The target is the molybdopterin synthase catalytic subunit of Thermosulfidibacter takaii.

Target sequence: MITSVDRLIQEVTHSSDLDNLGMILIHKGIVRGKSRSGESIKALEVRCDPEKIEELEQQFSTHPGIEFVKVIVNTGKLQVGDEIMSIVVAGRFREDVIPTFQKLLELVKQNIEEKEIT

Starting nanobody, numbered sequentially along its chain: QVQLQESGGGLVQPGGSLRLSCSASGSISSIDFLGWYRQALGKQRELVANINTDGETGYIDSVKGRFTISRDNAKNMVYLQMNSLKPEDTAVYFCNAYGLVSRDSIGVEDYWGQGTQVTVSS

Backbone model:
């Protein structure tokens, strides 16, 4: 259950001004089999408000040098190895894209509730 | 190392204006983005506006046309001119500086001010 990287890249290139597309960053959150404390994880329950996720997409699309932003969050009971989320940030230069990506990731994670089932 | 300090917050009636200032200690001329975020009571922090080293700006939709971000590198200052203020603009406003540690790295540096309260009420 992992979103296709090739499809995400196609969305970026079809939606972007190629004169301003020098970098694509893709983050995939995956359900680990071990918690941070080392306990075995059987599943992960994920919840989020889709409206808040969409608001973050729109907010970060306004950043200078950014051509494309997409946030996908998979909700419900996820198994080990399943995709939790995909975050795509694409734009002009690495100094536009990398800091923007890190800010977006922080805020997306604050809007996701995760409960590890051990 | 960069330290940021906001000023200019306060109480204002709807339709009014405020100008926020952010002074920096240390050089901000090489920081990729300077910006303003805000956090309303019980809400998460959200972007308001940012500006890069070339003076290019970005704004969230709810403040476009009402707010203007600017910077003065000679004075190490960033400003947020807020016009036509609405009650929903009530929040603590934070100055932020962020960017790559160097052109050859993927490390990010990120500095925050302490915040200044803006309250818009009749």
């Amino acid at each position: 259950m992992i979103t296709s990287v090739d499809r995400l890249i196609q969305e970026v290139t079809h939606s972007s001004d190629l004169d301003n597309l020098g970098m694509i960053l893709i983050h995939k959150g995956i359900v680990r089999g071990k918690s941070r404390s080392g306990e075995s994880i059987k599943a992960l329950e994920v919840r989020c408000d889709p409206e808040k996720i969409e608001e973050l997409e729109q907010q970060f699309s306004t950043h200078p040098g950014i051509e494309f932003v997409k946030v996908i969050v998979n909700t419900g009971k996820l198994q080990v190895g399943d995709e939790i989320m995909s975050i795509v940030v694409a734009g002009r230069f690495r100094e536009d894209v990398i800091p923007t990506f890190q800010k977006l990731l922080e805020l997306v994670k604050q809007n996701i509730e995760e409960k590890e089932i051990t | 190392q960069v330290q940021l300090q906001e000023s200019g917050g306060g109480l204002v009636q709807p339709g009014g204006s405020l100008r926020l200032s952010c002074s920096a200690s240390g050089s901000i001329s090489s920081i990729d983005f300077l910006g303003w975020y805000r956090q309303a009571l019980g809400k998460q922090r959200e972007l308001v506006a940012n500006i890069n080293t070339d003076g290019e700006t970005g704004y969230i939709d709810s403040v476009k046309g009402r707010f203007t971000i600017s910077r003065d590198n000679a004075k190490n200052m960033v400003y947020l001119q807020m016009n036509s203020l609405k009650p929903e603009d009530t929040a603590v406003y934070f100055c932020n500086a962020y960017g790559l540690v160097s052109r050859d790295s993927i490390g990010v540096e990120d500095y925050w001010g302490q915040g200044t309260q803006v309250t818009v009420s009749s």

All structures and binding effects described here are computational predictions, with no experimental measurement behind them.

The first candidate is D32E+Y98F+I106D. The binder's D32, in CDR1, rests against target E95. In CDR3, Y98 hydrogen-bonds to target H63 and lies against P99 and K103, while I106 grazes target R94 and I98. According to the prediction, the combination makes the binder worse at holding the target. No reliable complex emerges, so the loss cannot be traced to one substitution.

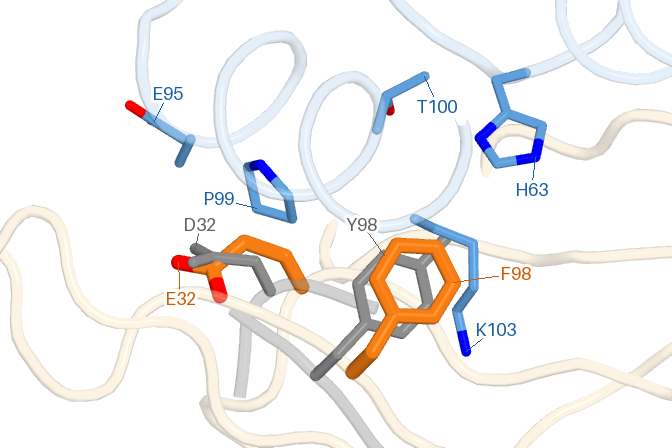
Y98F and D32E near target H63, E95, P99 and K103, with old side chains in gray, new ones in orange and target residues in blue. The close-ups each come from a single predicted structure, whose polar contacts are dashed; a bond that most other predictions lack is treated as absent in the text.

Next comes F33N+N50M+D110Y. F33 in CDR1 covers target P64 and D96, N50 in CDR2 hydrogen-bonds to target H63, and D110 in CDR3 forms a salt bridge with target K103, close to the like-charged E106. The set appears to impair predicted binding. Its placement is uncertain, though giving up both an aromatic ring and a charge pair could be costly.

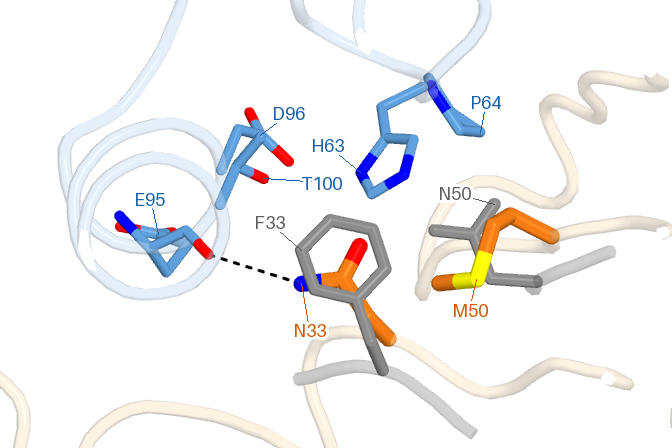
F33N and N50M near target H63, P64 and D96.

Y98F alone removes the hydroxyl from the ring that meets target H63, P99 and K103. Introducing it increases predicted affinity, and this becomes the working design. F98 loses the bond to H63, keeps P99 and K103, and adds Q102. Contacts also shift elsewhere, including those of binder D32, F33 and Q44. A nonpolar side chain may suit the helical surface around P99, although the wider adjustment could contribute.

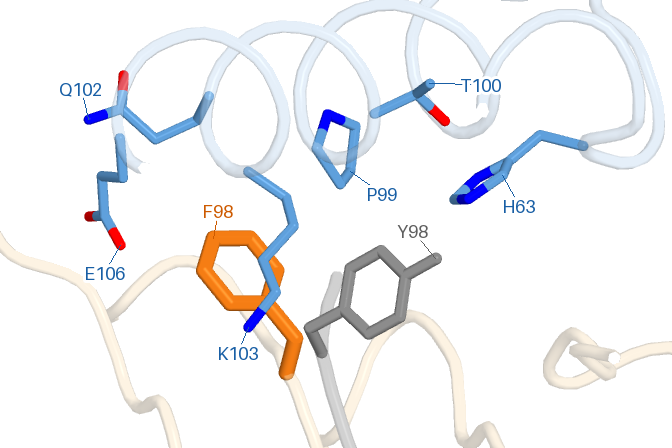
Y98F beside target H63, P99, Q102 and K103.

T57V+G58A alters CDR2, where T57 brushes target P64 and G58 brushes T62 and P64. The variant is dropped, as it is predicted to bind far worse. The model cannot place it with confidence, and such faint original contacts do not explain the loss.

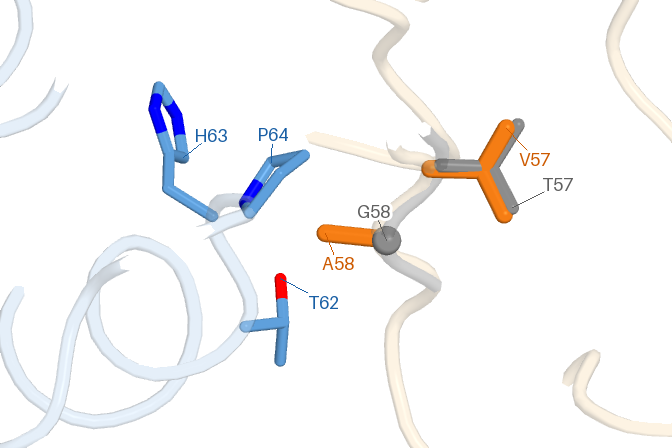
G58A and T57V, laid onto the working design's pose, near target T62, H63 and P64.

G58D+F98Y+D110S puts a charge at the glycine beside target T62 and P64, restores the hydroxyl on the ring over P99, and removes the acid paired with target K103. Following these substitutions, the modelled complex is far less stable, and its geometry is unresolved. Reversing Y98F and forfeiting a salt bridge may both count, as may replacing the glycine.

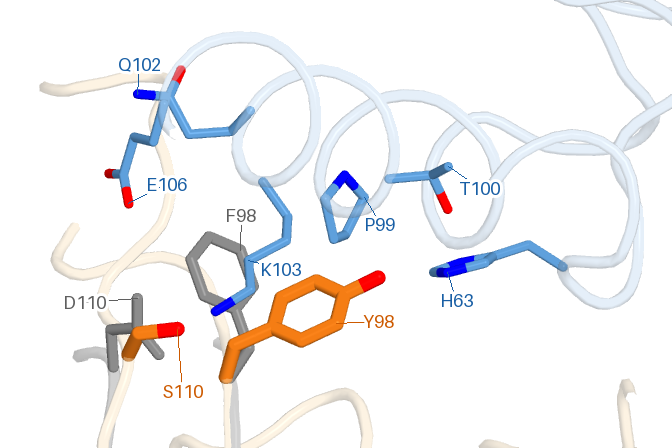
F98Y and D110S, laid onto the working design's pose, near target H63, P99, K103 and E106.

In F33K+N52Y+Y59D, the outgoing F33 now lies against target H63, P99 and K103. In CDR2, N52 lightly touches target P64, R92 and D96, and Y59 skims T62. Predicted binding by this variant trails that of the working design by a wide margin. No dependable structure results, but a lysine is plausibly a poor replacement for the ring's packing surface.

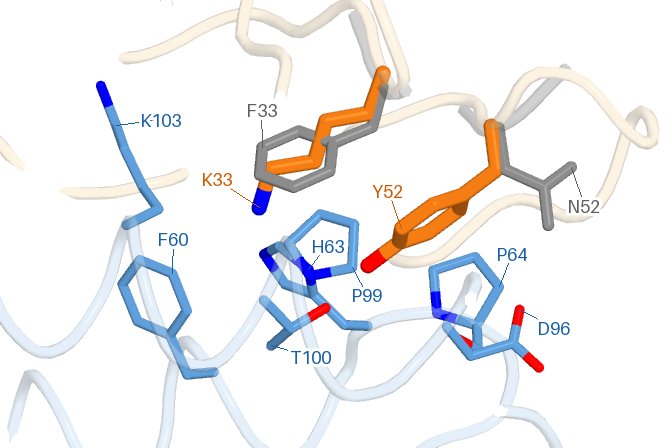
F33K and N52Y, laid onto the working design's pose, near target H63, P64, D96 and K103.

D32R+F33Y+R103P changes D32, now resting on target P99, the neighboring F33 against H63, P99 and K103, and R103, a CDR3 residue with no persistent contact. According to the prediction, these make the binder much better at holding the target, and all three enter the working design. R32 lies along target E95 and forms a salt bridge with D96, despite the positive R92 nearby. Y33 covers target H63, P64 and D96 and hydrogen-bonds to D96 and the backbone of P64. The backbone of P103 bonds to target R94.

The arginine and tyrosine seem to complement the acidic end of the target helix, while proline may stiffen CDR3. Their separate shares of the gain are unknown.

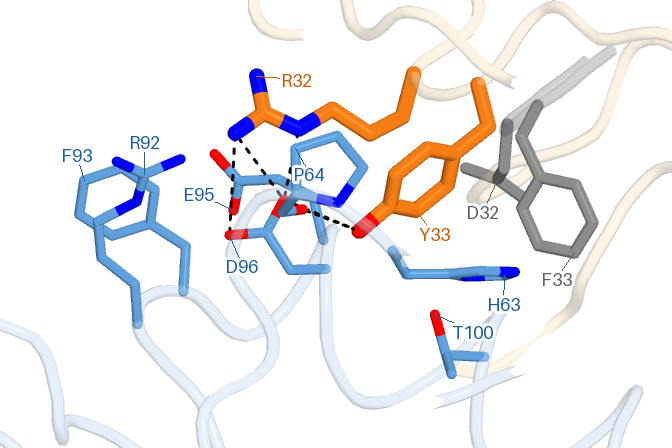
F33Y and D32R near target H63, P64, R92, E95 and D96.

N50V+F98L replaces an asparagine hydrogen-bonded to target H63 and a ring that now touches H63, P99 and K103. The pair appears to improve predicted binding greatly and is carried forward. V50 sits against H63, and L98 against P99. Binder D110 adds packing against target K103, while binder N96 loses its hydrogen bond to that lysine. Compact hydrocarbon side chains may fit here well enough to outweigh the lost polar bonds, though neither substitution is tested alone.

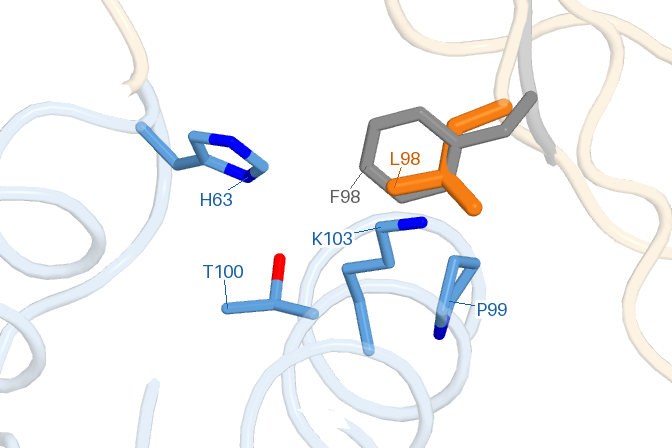
F98L beside target H63, P99 and K103.

G58Q adds a side chain to the glycine that skims target T62 and P64. With a far worse predicted hold on the target, the variant is set aside. Q58 does press against both residues, but the backbone hydrogen bond between binder framework residue L47 and target Q59 disappears. Added bulk may displace this edge of the interface, or the strand may need glycine's flexibility. Either would fit the losses in the candidates carrying alanine and aspartate here.

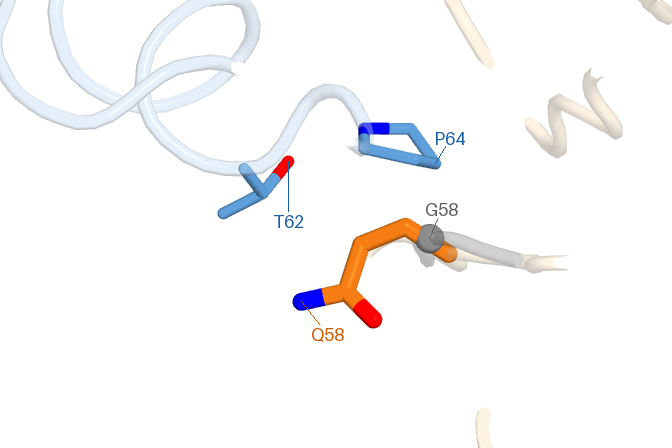
G58Q beside target T62 and P64.

Y33T+L98I changes the tyrosine bonded to target P64 and D96 and the leucine on P99. Following the pair, the computed complex is much less stable. Binder I98 still meets P99, but T33 retains only H63. Threonine's hydroxyl probably cannot reach the tyrosine's partners, although the branching of isoleucine may also matter.

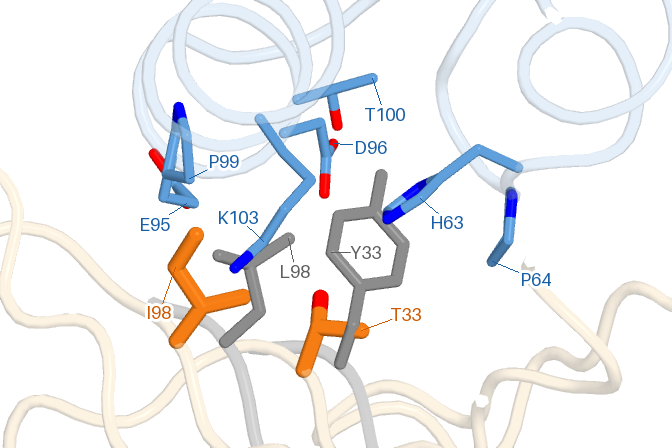
Y33T and L98I near target H63, P64, D96 and P99.

Y33R+N52S+G99R replaces the same tyrosine, along with N52, at the fringe of target P64 and R92, and G99, a CDR3 residue just touching target P99. Predicted binding falls far behind that of the working design, with no trustworthy arrangement of the complex. Losing the tyrosine and crowding the glycine's position are both possible causes.

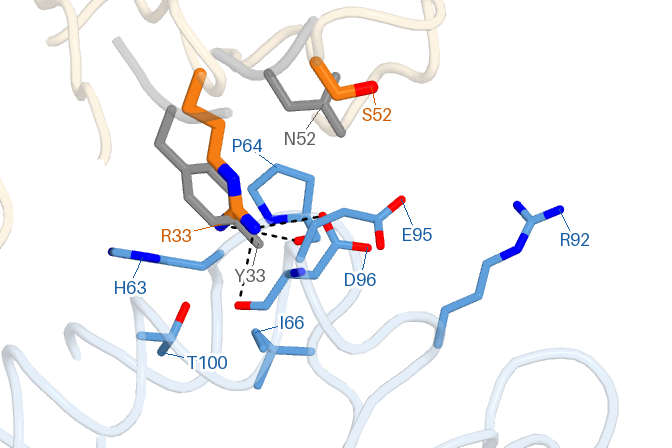
Y33R and N52S near target H63, P64, R92 and D96.

Y33L alone puts an aliphatic side chain in place of the ring spanning target H63, P64 and D96. According to the prediction, it makes the binder far worse at holding the target. L33 only grazes target H63, P64 and T100, and the hydrogen bonds are gone. New packing by binder L47, V50 and N52 does not compensate. The position apparently needs the tyrosine's shape and polar tip, beyond simple hydrophobicity.

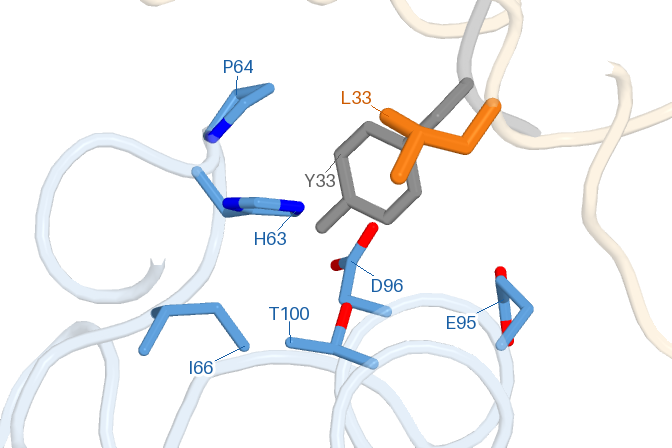
Y33L beside target H63, P64, D96 and T100.

V50N+L98W+D110E changes the valine on target H63, the leucine on P99 and the aspartate paired with K103. The set appears to impair predicted binding severely. N50 regains its hydrogen bond to H63, W98 rests on P99 and bonds to its backbone, and E110 keeps the salt bridge but loses the packing against K103. Binder V108 also leaves target I98. The larger side chains may disturb a close fit that added hydrogen bonds cannot restore.

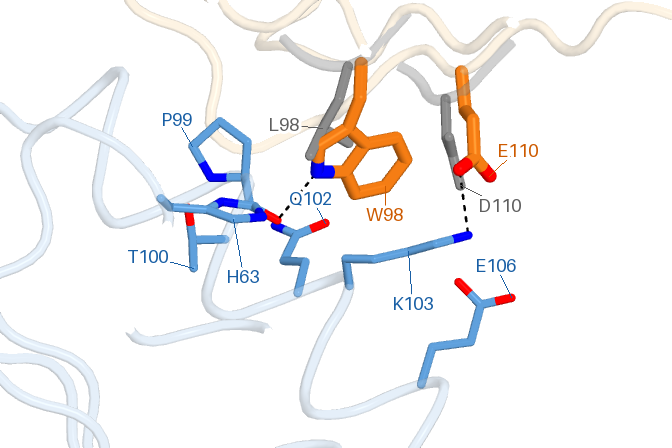
L98W and D110E near target H63, P99, K103 and E106.

R32L removes the arginine that lies along target E95 and pairs with D96, near R92. Introducing it sharply decreases predicted affinity, and the binder no longer finds a well-defined position. The attraction to the acidic patch probably outweighs any repulsion from R92.

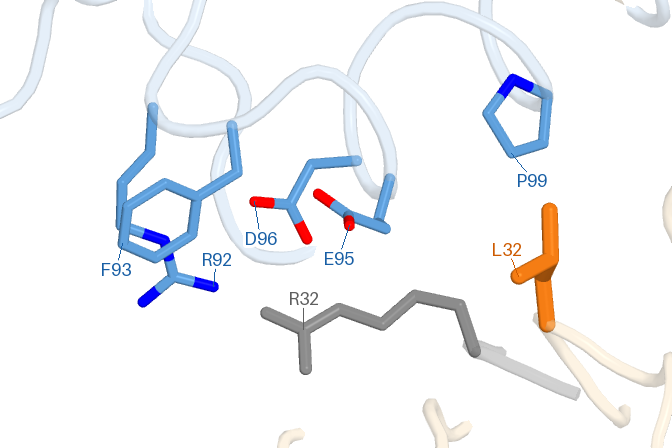
R32L near target R92, E95 and D96.

E56Y+L98Y replaces a CDR2 glutamate that rests on target P64 and forms a salt bridge with R92, together with the leucine on P99. The variant is predicted to bind worse and is not kept. Y56 retains P64 but loses the charge pair. Y98 hydrogen-bonds to target H63 and touches P99 and K103, while binder Y33 loses its packing on P64. The missing salt bridge or the bulkier ring at 98 could account for the decline.

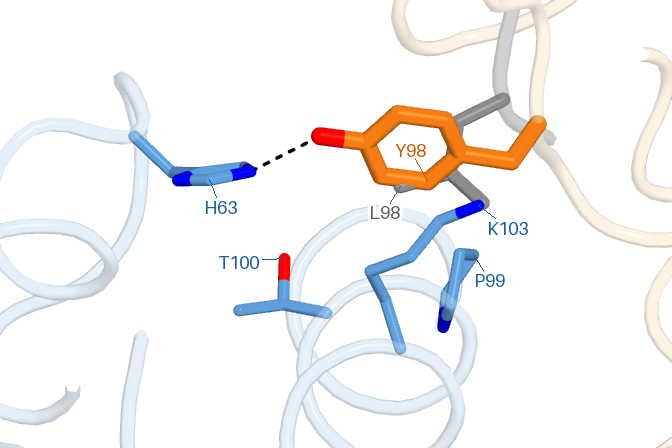
L98Y beside target H63, P99 and K103.

R32L+T57S+S105K changes the arginine paired with target D96, the threonine at the edge of P64, and a CDR3 serine whose backbone bonds to target R94. Following these substitutions, the modelled complex is far less stable and has no reliable geometry. R32L causes a large loss by itself, so little can be inferred about the other two.

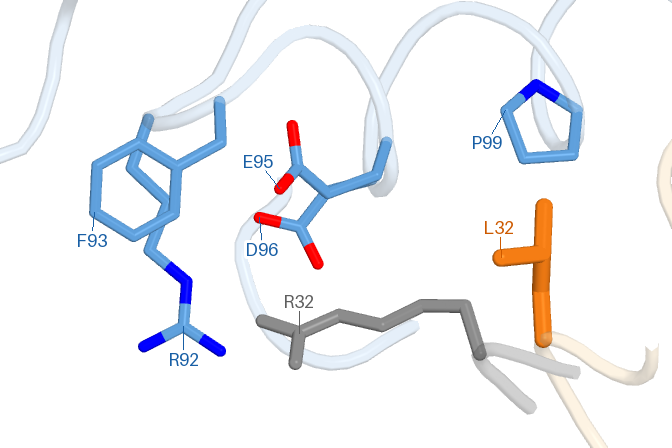
R32L beside target R92, F93, E95 and D96.

The best design overall carries D32R+F33Y+N50V+Y98L+R103P. It is predicted to bind far better than the starting nanobody, with a confidently modelled interface.

Final sequence: QVQLQESGGGLVQPGGSLRLSCSASGSISSIRYLGWYRQALGKQRELVAVINTDGETGYIDSVKGRFTISRDNAKNMVYLQMNSLKPEDTAVYFCNALGLVSPDSIGVEDYWGQGTQVTVSS

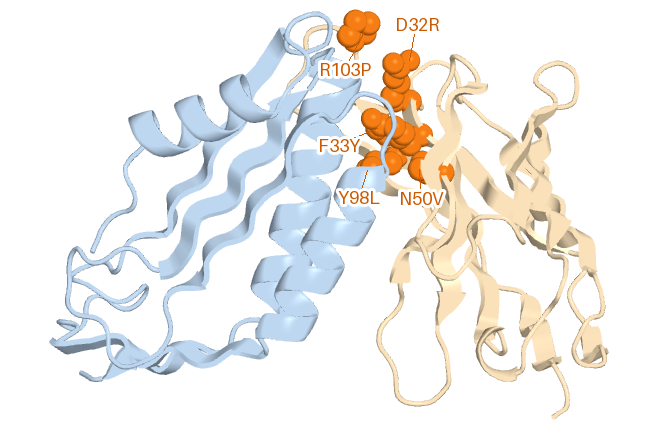
The whole final complex, with the target in pale blue, the binder in pale orange and side chains that differ from the start as orange spheres.

The predictions favor a binder that bridges the target's H63–P64 loop and the helix running from R94 to K103. The clearest preferences are in CDR1: arginine at 32 to meet target E95 and D96, and tyrosine at 33 to cover H63 and P64 while hydrogen-bonding to D96 and the loop backbone. Leucine at either position is strongly disfavored.

Compact nonpolar side chains, V50 and L98, are favored as a pair against target H63 and P99, and binder L100 and V108 extend the packing over target I98 and P99. Around this center, binder E56 and D110 pair with target R92 and K103, and the backbones of binder P103 and S105 hold target R94. Framework residues L47 and I60 meet target Q59, and Q44 meets N111. The individual value of these supporting contacts is untested.

The predictions argue against replacing the binder's G58 and, less directly, against bulky polar rings at 98. Extra hydrogen bonds or contacts offer no assured predicted gain when they disturb the surrounding fit.